Fitting a nanobody to major capsid protein 1 of Acidianus filamentous virus 1

How does a binder hold a surface where acidic side chains sit among small polar and hydrophobic ones? Burying a carboxylate costs it its water, so it needs a polar partner in return, while its nonpolar neighbors call for a close fit. That is the problem posed by a mostly helical site on major capsid protein 1 of Acidianus filamentous virus 1. All structures and outcomes here are computer predictions, and none has been measured.

The target sequence: MAKLNRKLRQDSTDRYKTKLYLWRNLGGLIPEDMAISVTESITADWKQYNDMMSKVRNETLDILKTNKVATEDYIGYIAFAEELAHQVWKNKNSSPDPNTANEASKTDLESKYSDVYGLDVTVLDAIYNAVIPIIMGGGS

The starting nanobody: QVQLVESGGGLVRTGGSLRLSCAASGSLSDGYAMKWYRQAPGLQREWIATISSKGRVSYASSVEGRFTGSRENEETVYLYLNNLEPEDTAVYYCEVTDYLLDENYWGQGTQVTVSS

Modelled complex:
Amino acid sequence: MAKLNRKLRQDSTDRYKTKLYLWRNLGGLIPEDMAISVTESITADWKQYNDMMSKVRNETLDILKTNKVATEDYIGYIAFAEELAHQVWKNKNSSPDPNTANEASKTDLESKYSDVYGLDVTVLDAIYNAVIPIIMGGGS
Amino acid sequence: QVQLVESGGGLVRTGGSLRLSCAASGSLSDGYAMKWYRQAPGLQREWIATISSKGRVSYASSVEGRFTGSRENEETVYLYLNNLEPEDTAVYYCEVTDYLLDENYWGQGTQVTVSS
């Protein structure tokens, strides 16, 4: 229990690294002499990503309350939701077949969080189904 | 280090079947999954199936119902390819993701060729 909680806390720190990774892959490191217009673009991309993640967290919290999940497990389900959202966002923006890539991400992360961290796959499925429309949009 | 060896590929007629296997050797943590991918000429690598350490199998929609994955043991998985079509012609790869070490390992691939 204590080792799993330390791992999940470390994974939460890695969410900052994920945000930095997305920033670097969207805007790149740009010479300061080009910064004014690009800074506005980078700032907009950062805000859009943070707004997306905030909505993901809020939907996840609602699912956890509805499914009467124990509060000590919230950090694990939130970590799943954020890691999933990051992968789905990446798939949308860089995969030629985002739907298949999202299926792979779903399976990967559910295996990690259920088989390794012991979370309930039914709740993980509910989170996945809530995250997809947030990131992929209403085209379904 | 983990080494992966795929086998079971070959030439088969349309409608035929093959069994691919992937054997892992080396040190895996307790948290991993074994996956199947394929790559047809000129296309990007495509995920096909994931077999968890507990034996749970998930499939890409493109192959669900025709392909079946299974785990024989901690080190060996199979992929049964049924009702093969020429579009299934590809190099089939096994991959292991170690969730605790955040590492991926790939096999060299096995060729599957489906003739008309």

Residues are numbered sequentially along each chain, without an antibody numbering scheme. Each round makes one or more swaps in the template, meaning the best binder so far, and is judged against it.

Round 1. What happens with Leu28→Ile, in the binder's CDR1?

Result: The swap is predicted to destabilize the complex. Leu28 has no steady contact with the target, and the variant cannot be placed reliably, so contacts offer no explanation. The template keeps leucine.

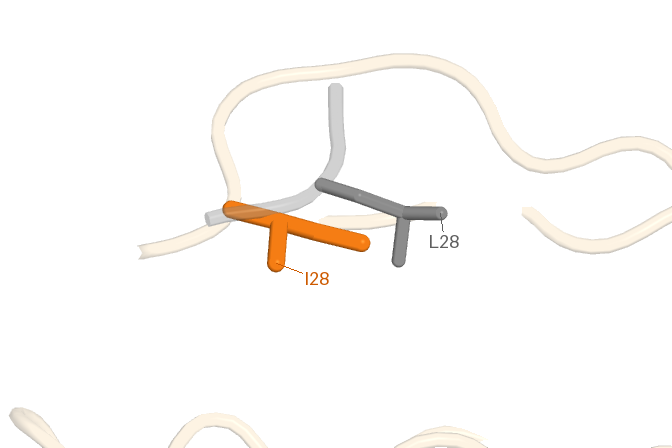
Leu28→Ile, with no target residue near enough to draw; in the close-ups, old side chains are gray, new ones orange and target residues blue. Each close-up shows one of several predicted models, with close polar atoms joined by dashes; only those that persist from model to model count as bonds in the text.

Round 2. How does Arg56→Tyr, in CDR2, affect the complex?

Result: The variant is predicted to bind worse and is set aside. Arg56 forms a salt bridge with the target's Asp115, whereas the tyrosine variant has no dependable pose. Tyrosine can donate a hydrogen bond but has no positive charge, so losing the ion pair is a plausible cost.

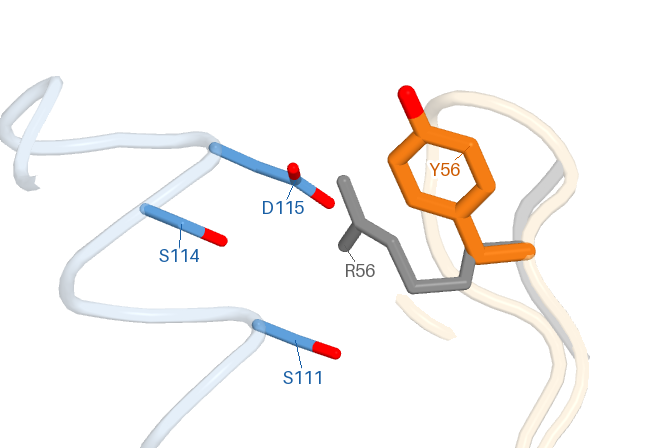
Arg56→Tyr laid onto the template's pose, with target Ser111, Ser114 and Asp115.

Round 3. What follows from Tyr99→Gln, in CDR3?

Result: The calculation disfavors it, and tyrosine stays. Tyr99 hydrogen-bonds to both the side chain and the backbone of target Asp108, and lies against Asp108, Ser111, Lys112 and Val116. With glutamine, the binding arrangement becomes uncertain. An amide can make hydrogen bonds, but probably cannot replace a ring that fits across this stretch of helix.

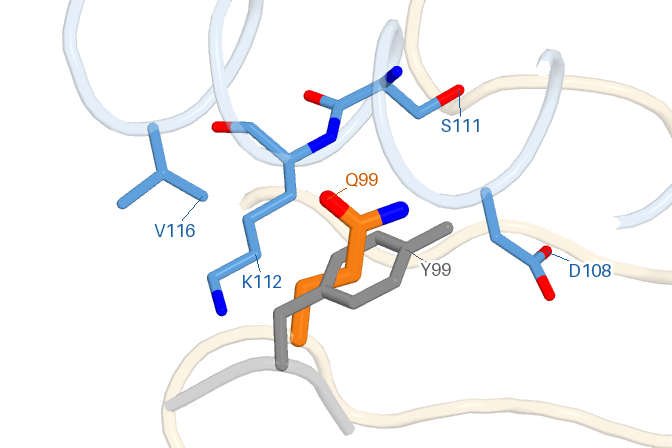
Tyr99→Gln, with target Asp108, Ser111, Lys112 and Val116.

Round 4. What is the effect of Arg56→Lys?

Result: Predicted binding is worse, so arginine remains. The template's salt bridge to target Asp115 gives way to a complex too uncertain to interpret. Lysine keeps the charge, so charge alone seems insufficient. Arginine's longer reach and flat guanidinium group, which can meet both oxygens of a carboxylate, may be what both lysine and tyrosine lack.

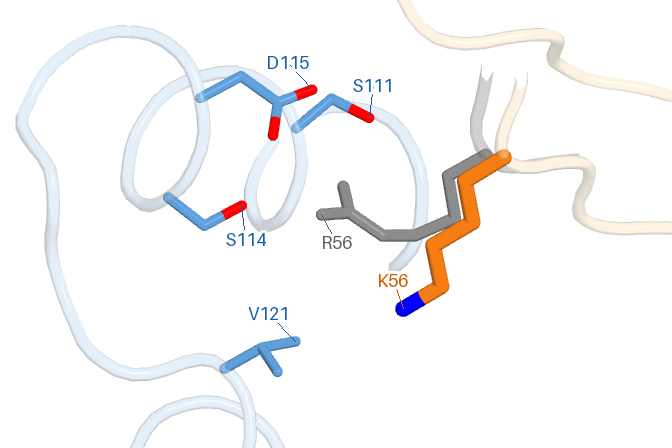
Arg56→Lys laid onto the template's pose, with target Ser111, Ser114, Asp115 and Val121.

Round 5. How do Thr50→Tyr and Lys54→Arg in CDR2 fare together with Tyr99→Trp?

Result: The set is predicted to destabilize the complex and is dropped. In the template, Thr50 rests on target Thr107, Lys54 rests on Asp115, and Tyr99 bonds to Asp108. No trustworthy pose emerges for the variant. Every swap adds bulk at an existing contact, so crowding is possible, but this round cannot single out a cause.

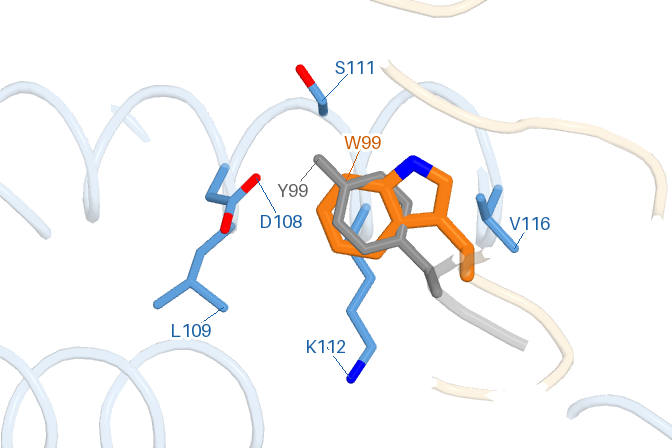
Tyr99→Trp laid onto the template's pose, with target Asp108, Leu109, Ser111, Lys112 and Val116.

Round 6. What does Ser58→Asn do in CDR2?

Result: The calculation is essentially indifferent, and the template keeps serine. The pose shifts, but asparagine sits against target Thr107 just as serine does. This contact appears to accept either small polar side chain.

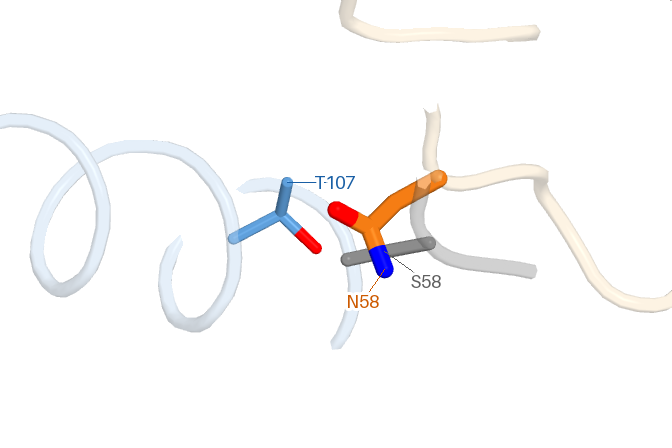
Ser58→Asn, with target Thr107.

Round 7. What comes of combining Thr50→Lys, Ser52→Lys and Arg56→Leu, all in CDR2?

Result: This variant is predicted to bind worse and goes no further. Beforehand, Thr50 meets target Thr107, Ser52 grazes Ser111 and Asp115, and Arg56 pairs with Asp115. Afterward, the binder has no well-defined placement. Leucine cannot form the salt bridge, and the new lysines may fit poorly where short side chains stood, but these effects cannot be separated.

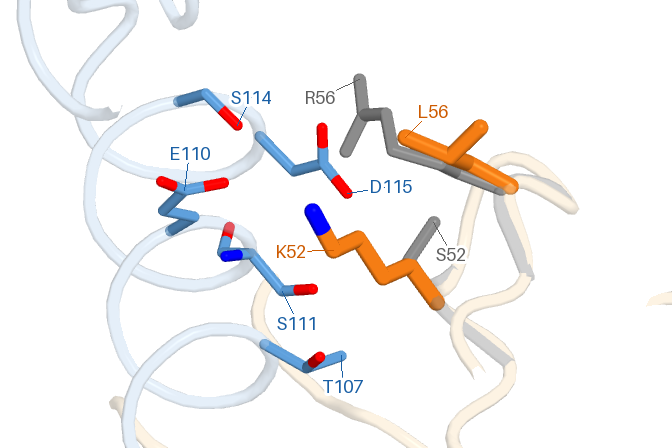
Ser52→Lys and Arg56→Leu laid onto the template's pose, with target Thr107, Glu110, Ser111, Ser114 and Asp115.

Round 8. What does Tyr99→Trp do by itself?

Result: It is disfavored by the calculation, so Tyr99 stays. Tyrosine's hydrogen bonds to target Asp108 and its packing along the helix have no reliable counterpart in the variant's model. Tryptophan is aromatic but larger, and lacks the hydroxyl. Together with the glutamine result, this suggests that the position needs both tyrosine's shape and its polar tip. This swap could also have sufficed for the loss in round 5.

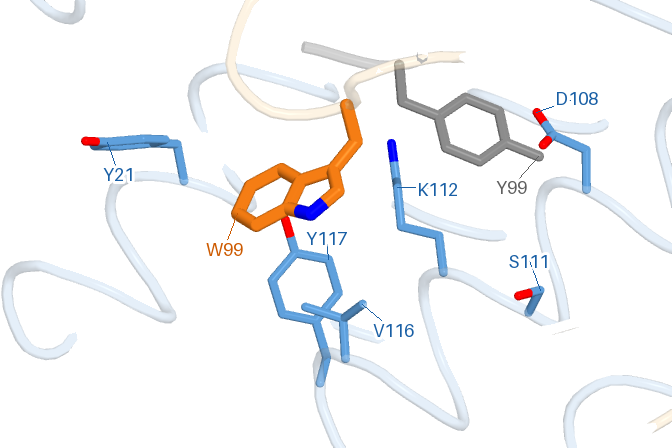
Tyr99→Trp, with target Tyr21, Asp108, Ser111, Lys112, Val116 and Tyr117.

Round 9. How does the binder respond to Ser53→Tyr and Arg56→Ala in CDR2, plus Leu100→Ile in CDR3?

Result: The swaps are predicted to destabilize the complex, and none is kept. In the template, Ser53 skims target Asp115, Arg56 forms its salt bridge, and Leu100 leans on Val116. The variant's pose is unresolved. Removing the arginine is a reasonable suspect given rounds 2 and 4, though the other swaps may contribute.

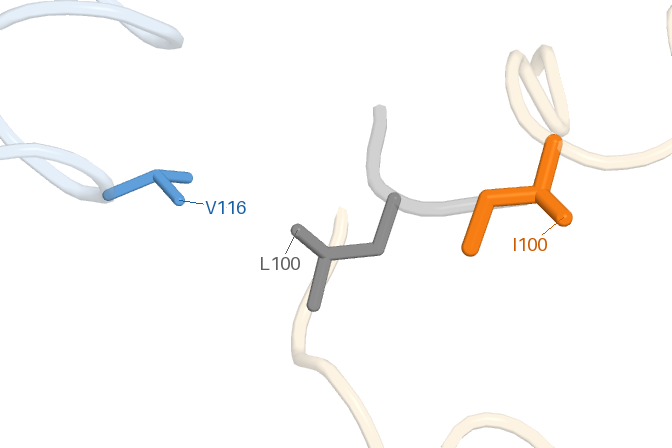
Leu100→Ile laid onto the template's pose, with target Val116.

Round 10. What happens with Leu101→Arg, in CDR3?

Result: The variant is predicted to bind better and becomes the template. Neither leucine nor arginine makes steady contact with the target here. The pose shifts, however: binder Lys54 gains a hydrogen bond to the backbone of target Asp115, while binder Thr50 loses its packing against Thr107. The benefit seems indirect, perhaps arising from how the loop sits.

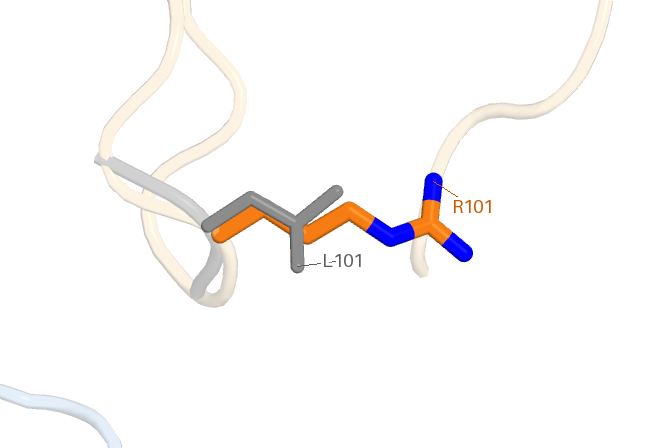
Leu101→Arg, with the old binder laid onto the new pose and no target residue near enough to draw.

Round 11. What is the effect of Leu100→Trp next door?

Result: Predicted binding is about the same, and the template retains leucine. In the current pose, Leu100 only brushes target Thr13, Val116 and Tyr117, while tryptophan settles against Val116 and Tyr117. There is evidently room for the large ring, but fuller contact brings no clear gain here.

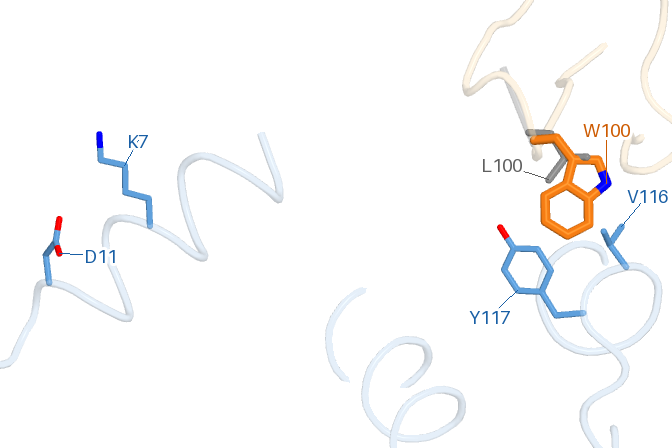
Leu100→Trp, with target Lys7, Asp11, Val116 and Tyr117.

Round 12. How do Lys35→Gln in CDR1, Lys54→Arg and Leu100→Thr fare as a set?

Result: The calculation strongly disfavors the set, which is discarded. The template's Lys35 forms a salt bridge with target Asp108, Lys54 bonds to the Asp115 backbone, and Leu100 lies lightly against Thr13, Val116 and Tyr117. The variant finds no convincing pose. Neutral glutamine would leave Asp108 without this charged partner, which could be costly, but no swap here is tested alone.

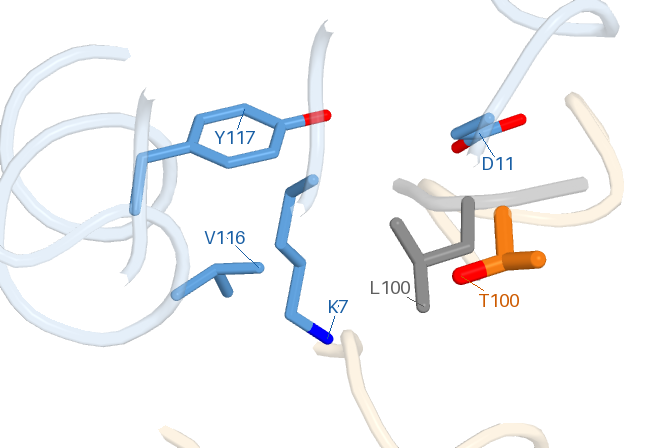
Leu100→Thr laid onto the template's pose, with target Lys7, Asp11, Val116 and Tyr117.

Round 13. What follows from Lys54→Ser?

Result: The swap is predicted to destabilize the complex, so lysine stays. Lys54 lies against target Asp115 and hydrogen-bonds to its backbone, and with serine the docking becomes unreliable. Serine is probably too short to do the same job. Arginine at this position appears only in disfavored combinations, so its own effect is unknown.

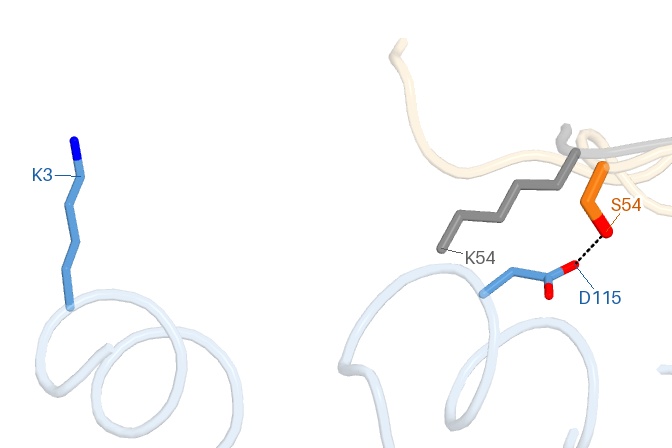
Lys54→Ser, with target Lys3 and Asp115.

Round 14. What does Gly55→Asp do, between the binder's Lys54 and Arg56?

Result: The variant is predicted to bind far better and takes over as the template. Neither glycine nor aspartate has a steady target contact, although binder Tyr99 gains a hydrogen bond to target Ser111. The contacts do not readily explain so large a change. Aspartate is less flexible than glycine and suits many turns, so it may steady the loop that presents its neighbors to Asp115.

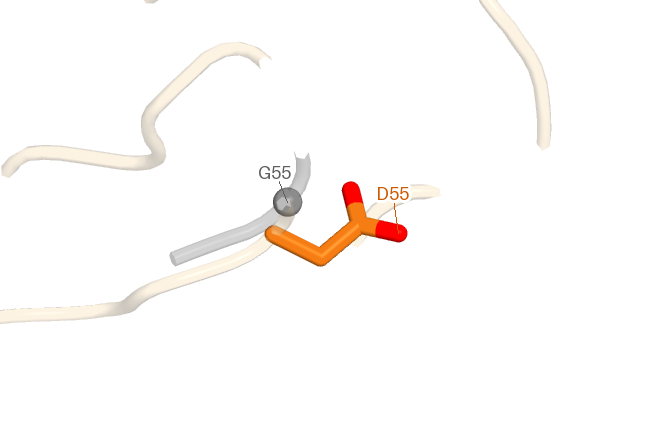
Gly55→Asp, with no target residue near enough to draw.

Round 15. What comes of Leu28→Ile and Leu100→Trp together with Tyr59→Val in CDR2?

Result: The calculation favors the combination, and all three swaps are carried forward. Position 28 still has no steady target contact, and Val59, like Tyr59, only grazes target Glu103. Trp100 covers Val116 and Tyr117, where this template's leucine packs against Val116 only, and binder Thr50 gains a hydrogen bond to Thr107. No single swap can take the credit. On earlier templates, Leu28→Ile was disfavored and Leu100→Trp was neutral, so either their effects depend on context or Tyr59→Val supplies the gain.

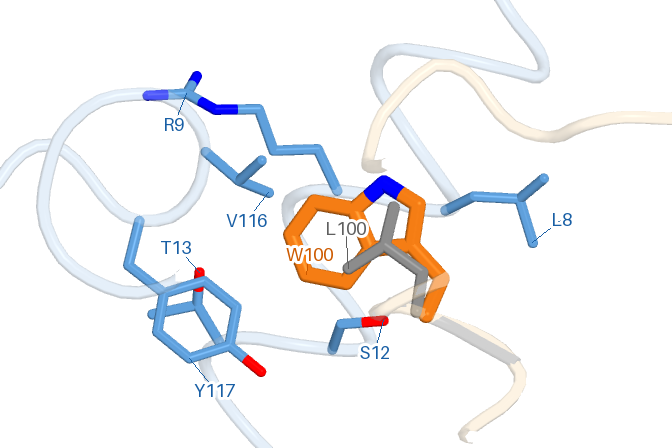
Leu100→Trp, with the old binder laid onto the new pose, beside target Leu8, Arg9, Ser12, Thr13, Val116 and Tyr117.

This last template is the best design overall. It carries Leu28→Ile, Gly55→Asp, Tyr59→Val, Leu100→Trp and Leu101→Arg, has a confidently modelled interface, and is predicted to bind far better than the starting nanobody.

Its sequence: QVQLVESGGGLVRTGGSLRLSCAASGSISDGYAMKWYRQAPGLQREWIATISSKDRVSVASSVEGRFTGSRENEETVYLYLNNLEPEDTAVYYCEVTDYWRDENYWGQGTQVTVSS

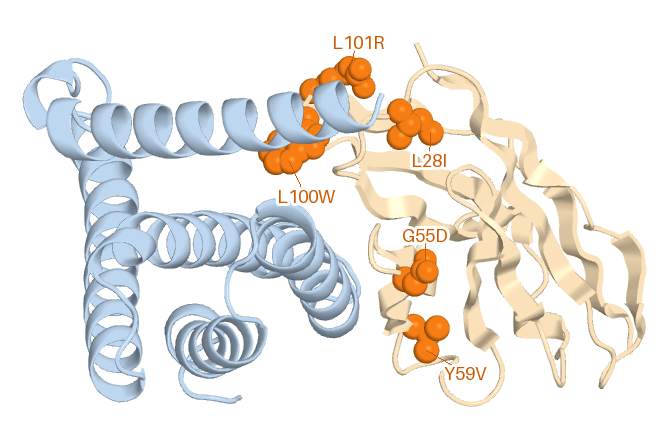
The whole final complex, with the target pale blue, the binder pale orange and the side chains that differ from the start as orange spheres.

What, then, does this target want? The predictions favor specific partners for its Asp108 and Asp115. Asp108 takes a salt bridge from binder Lys35 and hydrogen bonds from Tyr99, which also bonds to Ser111 and packs along the helix to Val116. Asp115 takes a salt bridge from Arg56, a backbone hydrogen bond from Lys54 and a hydrogen bond from the small Ser52.

Around these, the modelled interface uses small polar side chains, binder Thr50 and Ser58, against target Thr107, and a hydrophobic one at binder position 100, leucine or tryptophan, against Val116. The framework helps too: Trp47 covers target Glu103, Ala104 and Thr107, Ser61 bonds to Glu103, and Gln44 rests on Pro96.

The predictions argue against replacing the binder's Arg56 or Tyr99, even with similar residues, and against shortening Lys54. With less certainty, they discourage neutralizing Lys35 or putting large side chains at positions 50 and 52. They favor Asp55 and Arg101, loop residues that make no steady contact with the target and may help by positioning those that do.